The target, a DUF1579 domain-containing protein from a Verrucomicrobiota bacterium: MKVCHYRGMKRFPLFIALPLFAVTMSAQSPTPSDGRDATFEDPLLDKLVGNWRVVRKFGDGRTAENTVRVGWVLNHQFLELHYLDVATPPQYEAMAFIGFDHKMSRYVLHWLDVFGGRASGVIGYGTLDEAAHSIYFTFNNPDGSQFMNAYAFDPATKNWTSVMRQKSKGPWSLFAEDKFSPLASKP

The starting design, an 89-residue minibinder: EEFLEEFNTSDAEYRDFMLRYFDASLPEIDPNSDLYRLLRGIDPEASVAEIRGLSGQLEGDDRFEFMALIDNAQEAFLEELKRRQAARQ

Predicted complex (target, then binder):
């Protein structure tokens, strides 16, 4: 709901008054049943929060470099990853959002990038591989092709990788591998 | 898992569907791979959680492909459950 309506009584003094005298929440109902899923608490993904230098190596040997800024957004319902190519002008930008569906017990990944709305029409669904500190997101396209992005944390280095693979009519093939390293806050 | 209650299904039904999904996928998997041998040897009475935990016996590309099969089997099962629910309406 984009618009909220004030419902509180306007009163002074209001020393315990949570609402400003003009705050309302027309899109919200009395707790606990406002229809909202539980907030997304994930200790593994907490380790991804921060700013990263990311080197992408494509399956054909090309490389690219992005900054990736990662933080919790939308009241801790999603982890946002903002990829931006370091080139001037940038040749790539993506905004990706990782959430969790508590009823279906699965991760979700929304991927929006410069290739446009048609390319972003498929939601990725993911499974945790706890022993490998990894989450594997699979995207199933309407034409039967598939894309997979697996994020993995390395406890020894505290760095991340993202391995992306694709499949159409043959076996899975490498699209790209991202290697994350911490971005220096200020040189 | 919470979706089992949502769709009035069971671990055994999900497991049986998952195993059928794996069997249908075998022709596209290298028969000499560790993945192929693992899929052929799954205890048909294992729980879904036990089957997912078999990822620990795999490494590299085989582990990656197994996790893709897990994701895809779950998606296919959910699609089937939604189809059954719609047919009842």
């Amino acid at each position: 709901m984009k618009v909220c309506h004030y419902r509180g009584m306007k009163r002074f003094p209001l020393f315990i008054a949570l609402p400003l005298f003009a705050v309302t929440m027309s899109a919200q109902s009395p707790t606990p049943s406002d229809g909202r899923d539980a907030t997304f608490e994930d200790p593994l993904l907490d380790k991804l929060v921060g700013n990263w230098r990311v080197v992408r190596k494509f399956g054909d040997g090309r490389t690219a470099e992005n900054t990736v800024r990662v933080g919790w957004v939308l009241n801790h319902q999603f982890l946002e990853l903002h990829y931006l190519d370091v080139a001037t002008p940038p040749q790539y930008e993506a905004m990706a959002f990782i959430g969790f569906d508590h009823k279906m017990s699965r991760y979700v990944l929304h991927w929006l990038d410069v290739f446009g709305g048609r390319a972003s029409g498929v939601i990725g669904y993911g499974t945790l591989d706890e022993a490998a500190h990894s989450i594997y997101f699979t995207f199933n396209n309407p034409d039967g092709s598939q894309f997979m992005n697996a994020y993995a944390f390395d406890p020894a280095t505290k760095n991340w990788t993202s391995v992306m693979r694709q499949k159409s009519k043959g076996p899975w093939s490498l699209f790209a591998e991202d290697k994350f390293s911490p971005l220096a806050s200020k040189p | 898992e919470e979706f089992l209650e949502e769709f009035n299904t069971s671990d055994a039904e999900y497991r049986d569907f998952m195993l059928r999904y794996f069997d249908a996928s075998l022709p596209e998997i290298d028969p000499n791979s560790d993945l192929y041998r693992l899929l052929r040897g799954i205890d048909p009475e294992a729980s879904v959680a036990e089957i997912r935990g078999l990822s620990g016996q795999l490494e590299g590309d085989d582990r990656f492909e197994f996790m893709a099969l897990i994701d895809n089997a779950q998606e296919a099962f959910l699609e089937e459950l939604k189809r059954r629910q719609a047919a009842r309406q």

The site lies mostly on the target's strands, including Thr127, Tyr136, Thr138 and Met148, with charged Arg106, Asp129 and Arg165 around them. The binder's fifth helix covers this surface, while its first helix meets the target loop carrying Lys103 and Met104.

All structures and binding effects here are computed, and none has been checked by experiment. Each trial makes one or more swaps in the reference, the best binder so far, which is initially the starting design.

## Trial 1: Glu2Val/Asp71Ser

What does Glu2Val/Asp71Ser do, when Glu2 rests against target Lys103 and Asp71 hydrogen-bonds to target Thr127 and Thr138?

Predicted binding is about the same, and the reference stays. Val2 still meets Lys103, while Ser71 only grazes the strands. Aspartate's hydrogen bonds may bring little net benefit, though the paired swaps could mask each other.

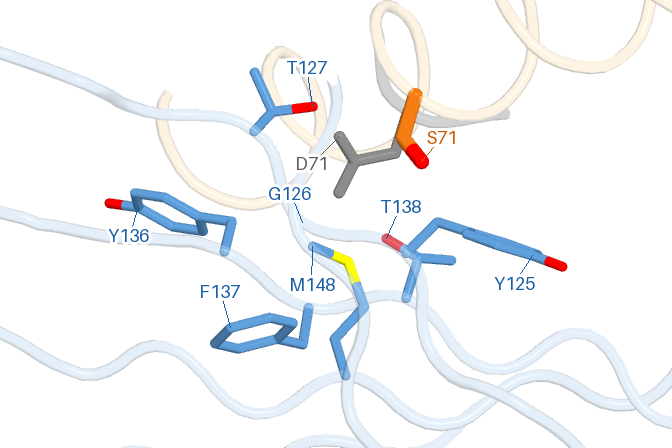
Asp71Ser, with the old side chain gray, the new one orange, and target residues including Thr127 and Thr138 blue. The close-ups each come from a single predicted structure, whose polar contacts are dashed; the description keeps to bonds found in a majority of the models.

## Trial 2: Met67Val

Met67, on the fifth helix, lies against target Thr127, Asp129 and Tyr136. How does Met67Val fare?

It is expected to be a much weaker binder and is dropped. No reliable bound arrangement emerges, so its contacts are unknown. Short, branched valine probably cannot match methionine's reach, and it suits helices less well.

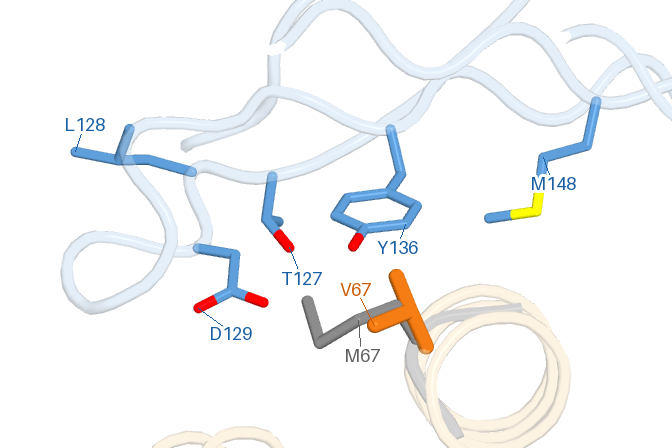
Met67Val beside target Thr127, Asp129 and Tyr136.

## Trial 3: Asp61Ser/Glu75Trp

Binder Asp61 forms a salt bridge with target Arg165, and Glu75 forms one with target Arg106 while touching Tyr125. What follows from Asp61Ser/Glu75Trp?

Predicted binding is much weaker, and neither swap is kept. The binder cannot be placed with confidence. Losing the Arg165 pairing or adding bulky tryptophan could each be responsible.

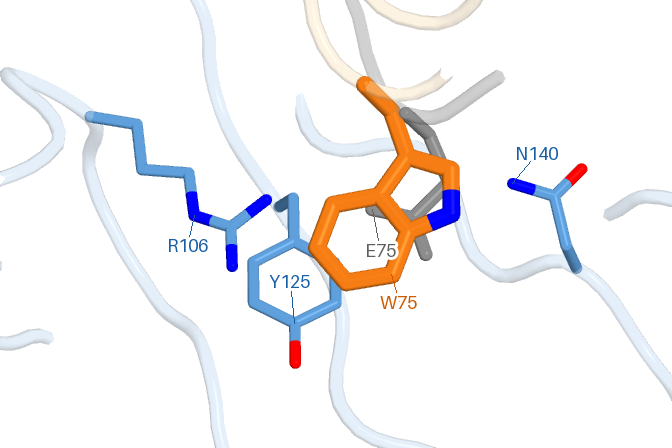
Glu75Trp with target Arg106, Tyr125 and Asn140.

## Trial 4: Phe3Tyr/Leu78Asp

Binder Phe3 and Leu78 both contact target Met104, and Phe3 shares a backbone hydrogen bond with target Lys103. What happens with Phe3Tyr/Leu78Asp?

The design is expected to be a weaker binder and is set aside. Tyr3 touches Lys103 but loses the backbone bond and Met104. Asp78 pairs with target Arg106, while binder Glu75 loses that salt bridge. Added polarity around greasy Met104 may be the cost, though neither swap is tested alone.

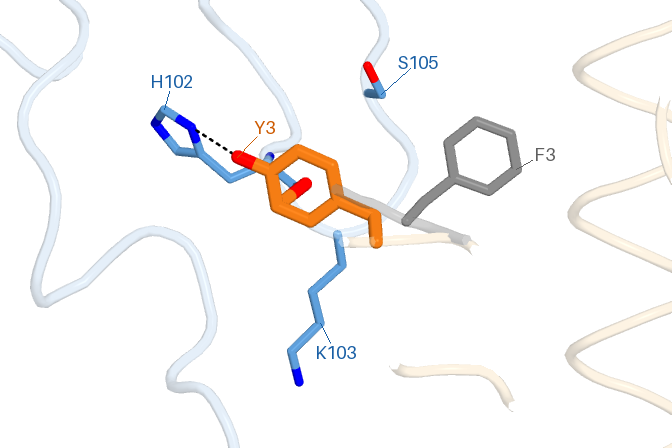
Phe3Tyr near target His102, Lys103 and Ser105, with the old binder laid onto the new pose.

## Trial 5: Glu6Tyr

How does Glu6Tyr affect the design, given that Glu6 forms a salt bridge with target Lys103?

Predicted binding hardly moves, so the reference stands. Tyr6 leans against the lysine, and contact with its hydrocarbon stem may offset the lost charge pairing.

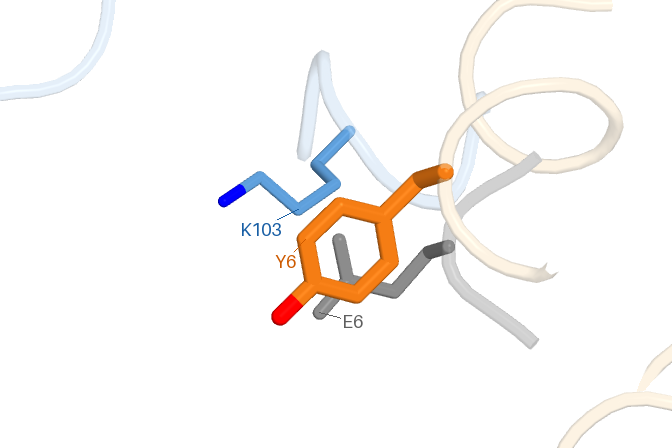
Glu6Tyr next to target Lys103.

## Trial 6: Glu2Arg

Glu2 sits against target Lys103. What comes of reversing its charge with Glu2Arg?

Binding is expected to be similar, and the swap is not kept. Arg2 touches target His102 and makes a backbone hydrogen bond to Ser105, apparently an even trade.

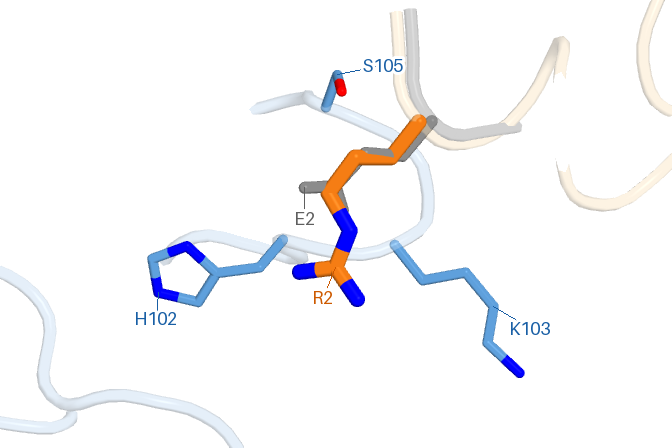
Glu2Arg with target His102, Lys103 and Ser105.

## Trial 7: Met67Glu

What does Met67Glu do where methionine meets target Thr127, Asp129 and Tyr136?

It makes predicted binding far weaker, so Met67 remains. The modeled complex is too uncertain to read contacts from. Glutamate would put a negative charge near Asp129 and give up nonpolar contact with Tyr136. Together with valine's result, this suggests a need for a long, uncharged side chain.

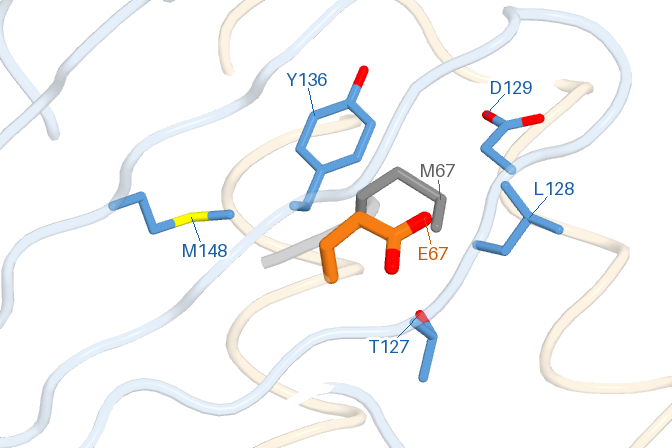
Met67Glu alongside target Thr127, Asp129 and Tyr136.

## Trial 8: Gln74His

Gln74, on the fifth helix, rests against target Arg106. How does Gln74His fare?

Predicted binding is much stronger, and this design becomes the reference. His74 hydrogen-bonds to the backbone of target Met104 and Ser105, and binder Phe3 gains contact with Ser105. The rigid ring probably presents its nitrogens well to that backbone, securing a stretch that the first helix also grips.

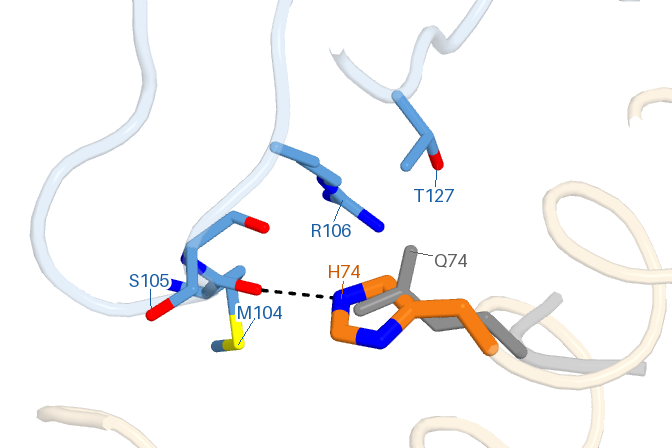
Gln74His with target Met104, Ser105 and Arg106.

## Trial 9: Asp71Asn

Asp71 touches target Gly126 and hydrogen-bonds to Thr127 and Thr138. What happens when Asp71Asn removes its charge?

The result is expected to be a stronger binder and is the new reference. Asn71 keeps those bonds and adds one to the backbone of target Tyr136. Its amide can donate hydrogen bonds, unlike a carboxylate, and is probably less costly to bury.

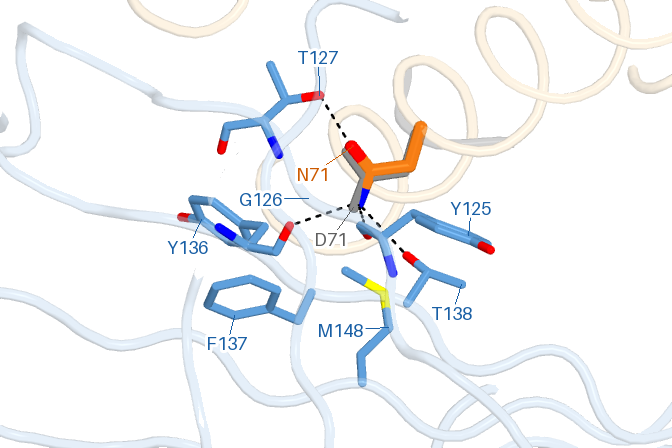
Asp71Asn among target Gly126, Thr127, Tyr136 and Thr138.

## Trial 10: Glu2Arg

In this reference, Glu2 lies against target His102. What does Glu2Arg do here?

Predicted binding is essentially unchanged, and Glu2 stays. Arg2 keeps the His102 contact, and both it and Phe3 make backbone hydrogen bonds to target Ser105, while binder Phe64 loses touch with target Val163. These shifts seem to add up to little.

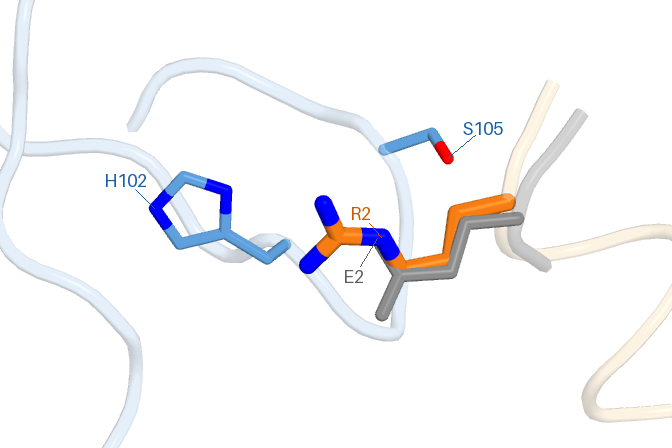
Glu2Arg beside target His102 and Ser105.

## Trial 11: Glu75Ala

Glu75 pairs with target Arg106 and touches Tyr125. What is the effect of Glu75Ala?

The design is expected to bind about as well, leaving the reference in place. Ala75 only brushes Arg106, which binder His74 now contacts. The salt bridge appears dispensable, so its loss alone is unlikely to explain trial 3.

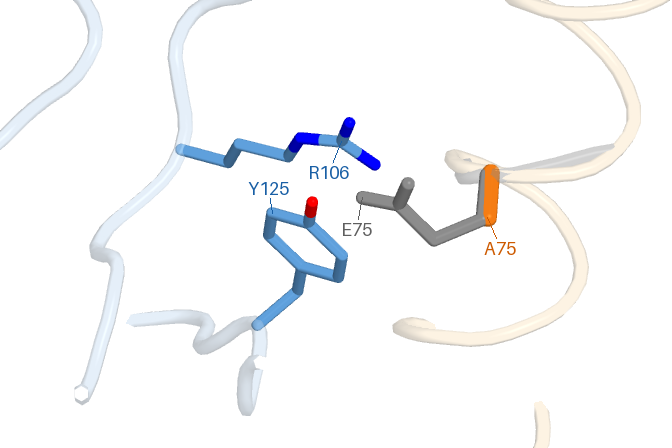
Glu75Ala with target Arg106 and Tyr125.

## Trial 12: Asn71Ile/Leu81Ala

Asn71 hydrogen-bonds to target Thr127, Tyr136 and Thr138, while binder Leu81 has no lasting contact with the target. How does Asn71Ile/Leu81Ala turn out?

Predicted binding is stronger, and both swaps enter the reference. Ile71 nestles against the target strands from Tyr125 to Thr127 and Tyr136 to Thr138, while Ala81 stays off the interface. Binder Arg52 gains hydrogen bonds to target Thr127 and the Leu128 backbone. Binder Met67 and Ile70 lose contact with Thr127, and Glu2 with target His102. A snug nonpolar fit may outweigh asparagine's bonds, though this trial cannot separate the swaps.

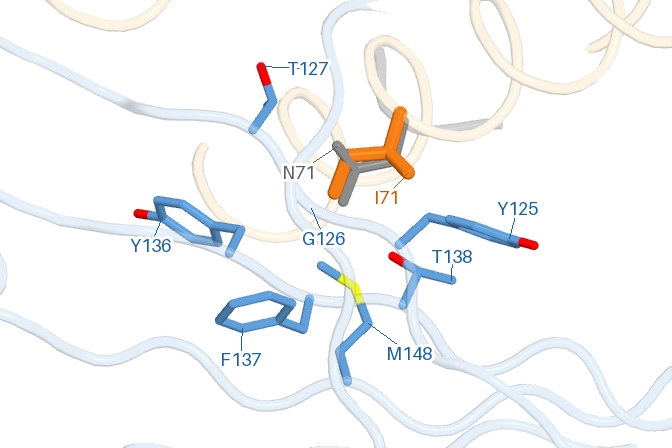
Asn71Ile among target Tyr125, Thr127, Tyr136 and Thr138.

## Trial 13: Ala68Ser

What does Ala68Ser change, adding a hydroxyl where alanine meets target Met148?

Predicted binding stays level, and Ala68 is retained. Ser68 keeps that contact and hydrogen-bonds to target Gln146. Binder Asp61 also reaches target Trp172, and binder Glu65 pairs with target Lys167. The new polar contacts may only repay the cost of displacing water.

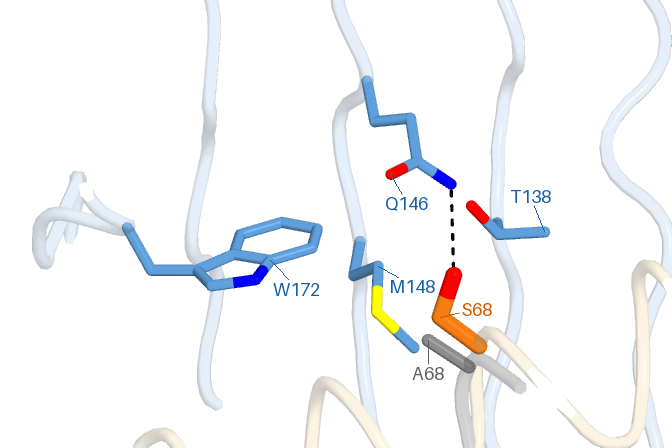
Ala68Ser near target Gln146, Met148 and Trp172.

## Trial 14: Glu2Asn

Glu2 now rests on target Lys103. What follows from Glu2Asn?

Expected binding is much the same, so the reference holds. Asn2 only skims the target, and binder Glu6 loses its salt bridge to Lys103, suggesting that neither contact contributes much.

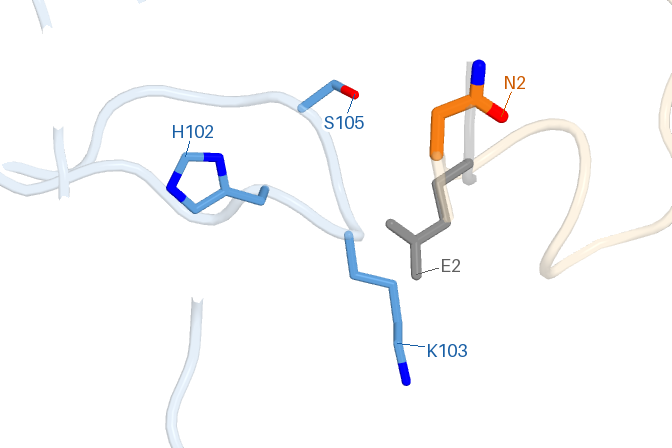
Glu2Asn with target His102, Lys103 and Ser105.

## Trial 15: Glu75Asp

Glu75 reaches target Tyr125 and pairs with Arg106. What happens when Glu75Asp shortens it?

Predicted binding is comparable, and the swap is not carried forward. Asp75 keeps the salt bridge but loses Tyr125, while binder His74 gains contact with Arg106. As with alanine, glutamate's reach seems unnecessary.

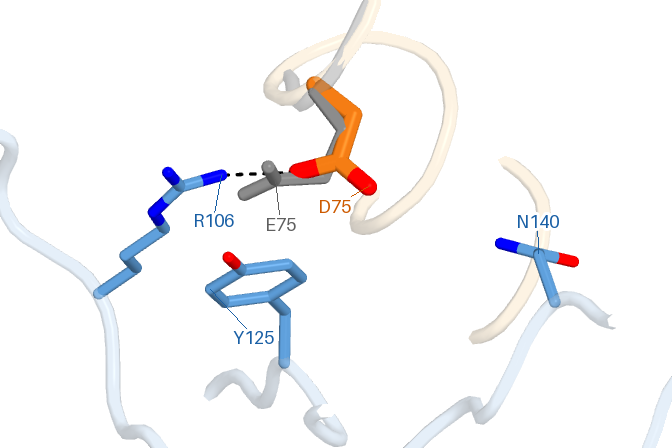
Glu75Asp beside target Arg106, Tyr125 and Asn140.

## Trial 16: Glu2Arg/Ile71Asn

Glu2 touches target Lys103, and Ile71 lies across the target strands around Thr127 and Tyr136. How does Glu2Arg/Ile71Asn fare?

It is expected to be a weaker binder, and the reference stays. Arg2 contacts target His102 and Lys103. Asn71 recovers its hydrogen bonds, and binder Met67 and Ile70 touch Thr127 again, but binder Arg52 loses its bonds to the target. Since Glu2Arg alone changes little and Ala81 is still present, isoleucine probably accounts for the gain in trial 12.

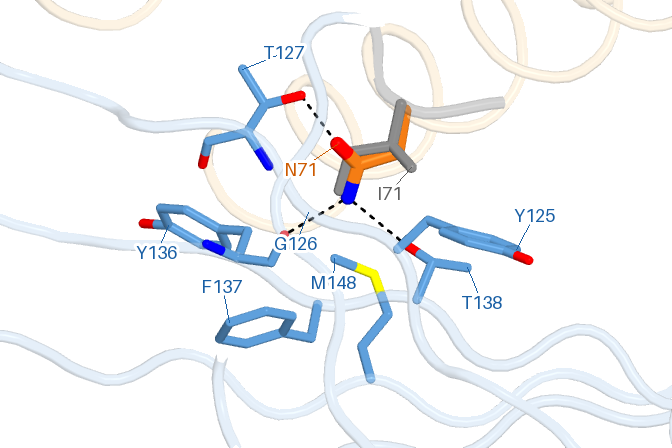
Ile71Asn among target Tyr125, Thr127, Tyr136 and Thr138.

## What does this target want?

The best design carries Asp71Ile/Gln74His/Leu81Ala, and its predicted binding is much stronger than the starting design's, with a confidently modeled interface.

Its sequence: EEFLEEFNTSDAEYRDFMLRYFDASLPEIDPNSDLYRLLRGIDPEASVAEIRGLSGQLEGDDRFEFMALIINAHEAFLEEAKRRQAARQ

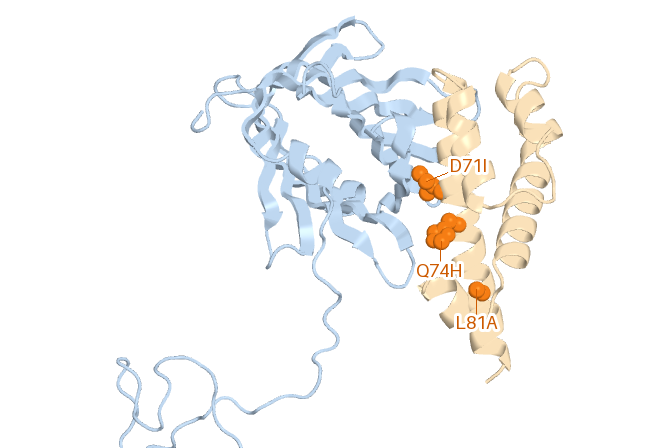
The final complex, with the target pale blue, the binder pale orange and side chains that differ from the start as orange spheres.

The predictions favor an interface carried by the binder's fifth helix: long, nonpolar methionine at 67, histidine at 74 to bond with the target backbone, and isoleucine at 71, apparently ahead of asparagine and then aspartate. Binder Phe64 also lies against target Tyr136 and Met148, though no swap tests it.

Binder positions 2, 6 and 68 tolerate the single swaps tried, and 75 accepts alanine or aspartate, so an extra polar contact is no guarantee of a gain. The predictions disfavor valine or glutamate at 67 and the Asp61Ser/Glu75Trp pair. They also favor keeping nonpolar Phe3 and Leu78 around target Met104 over making both more polar.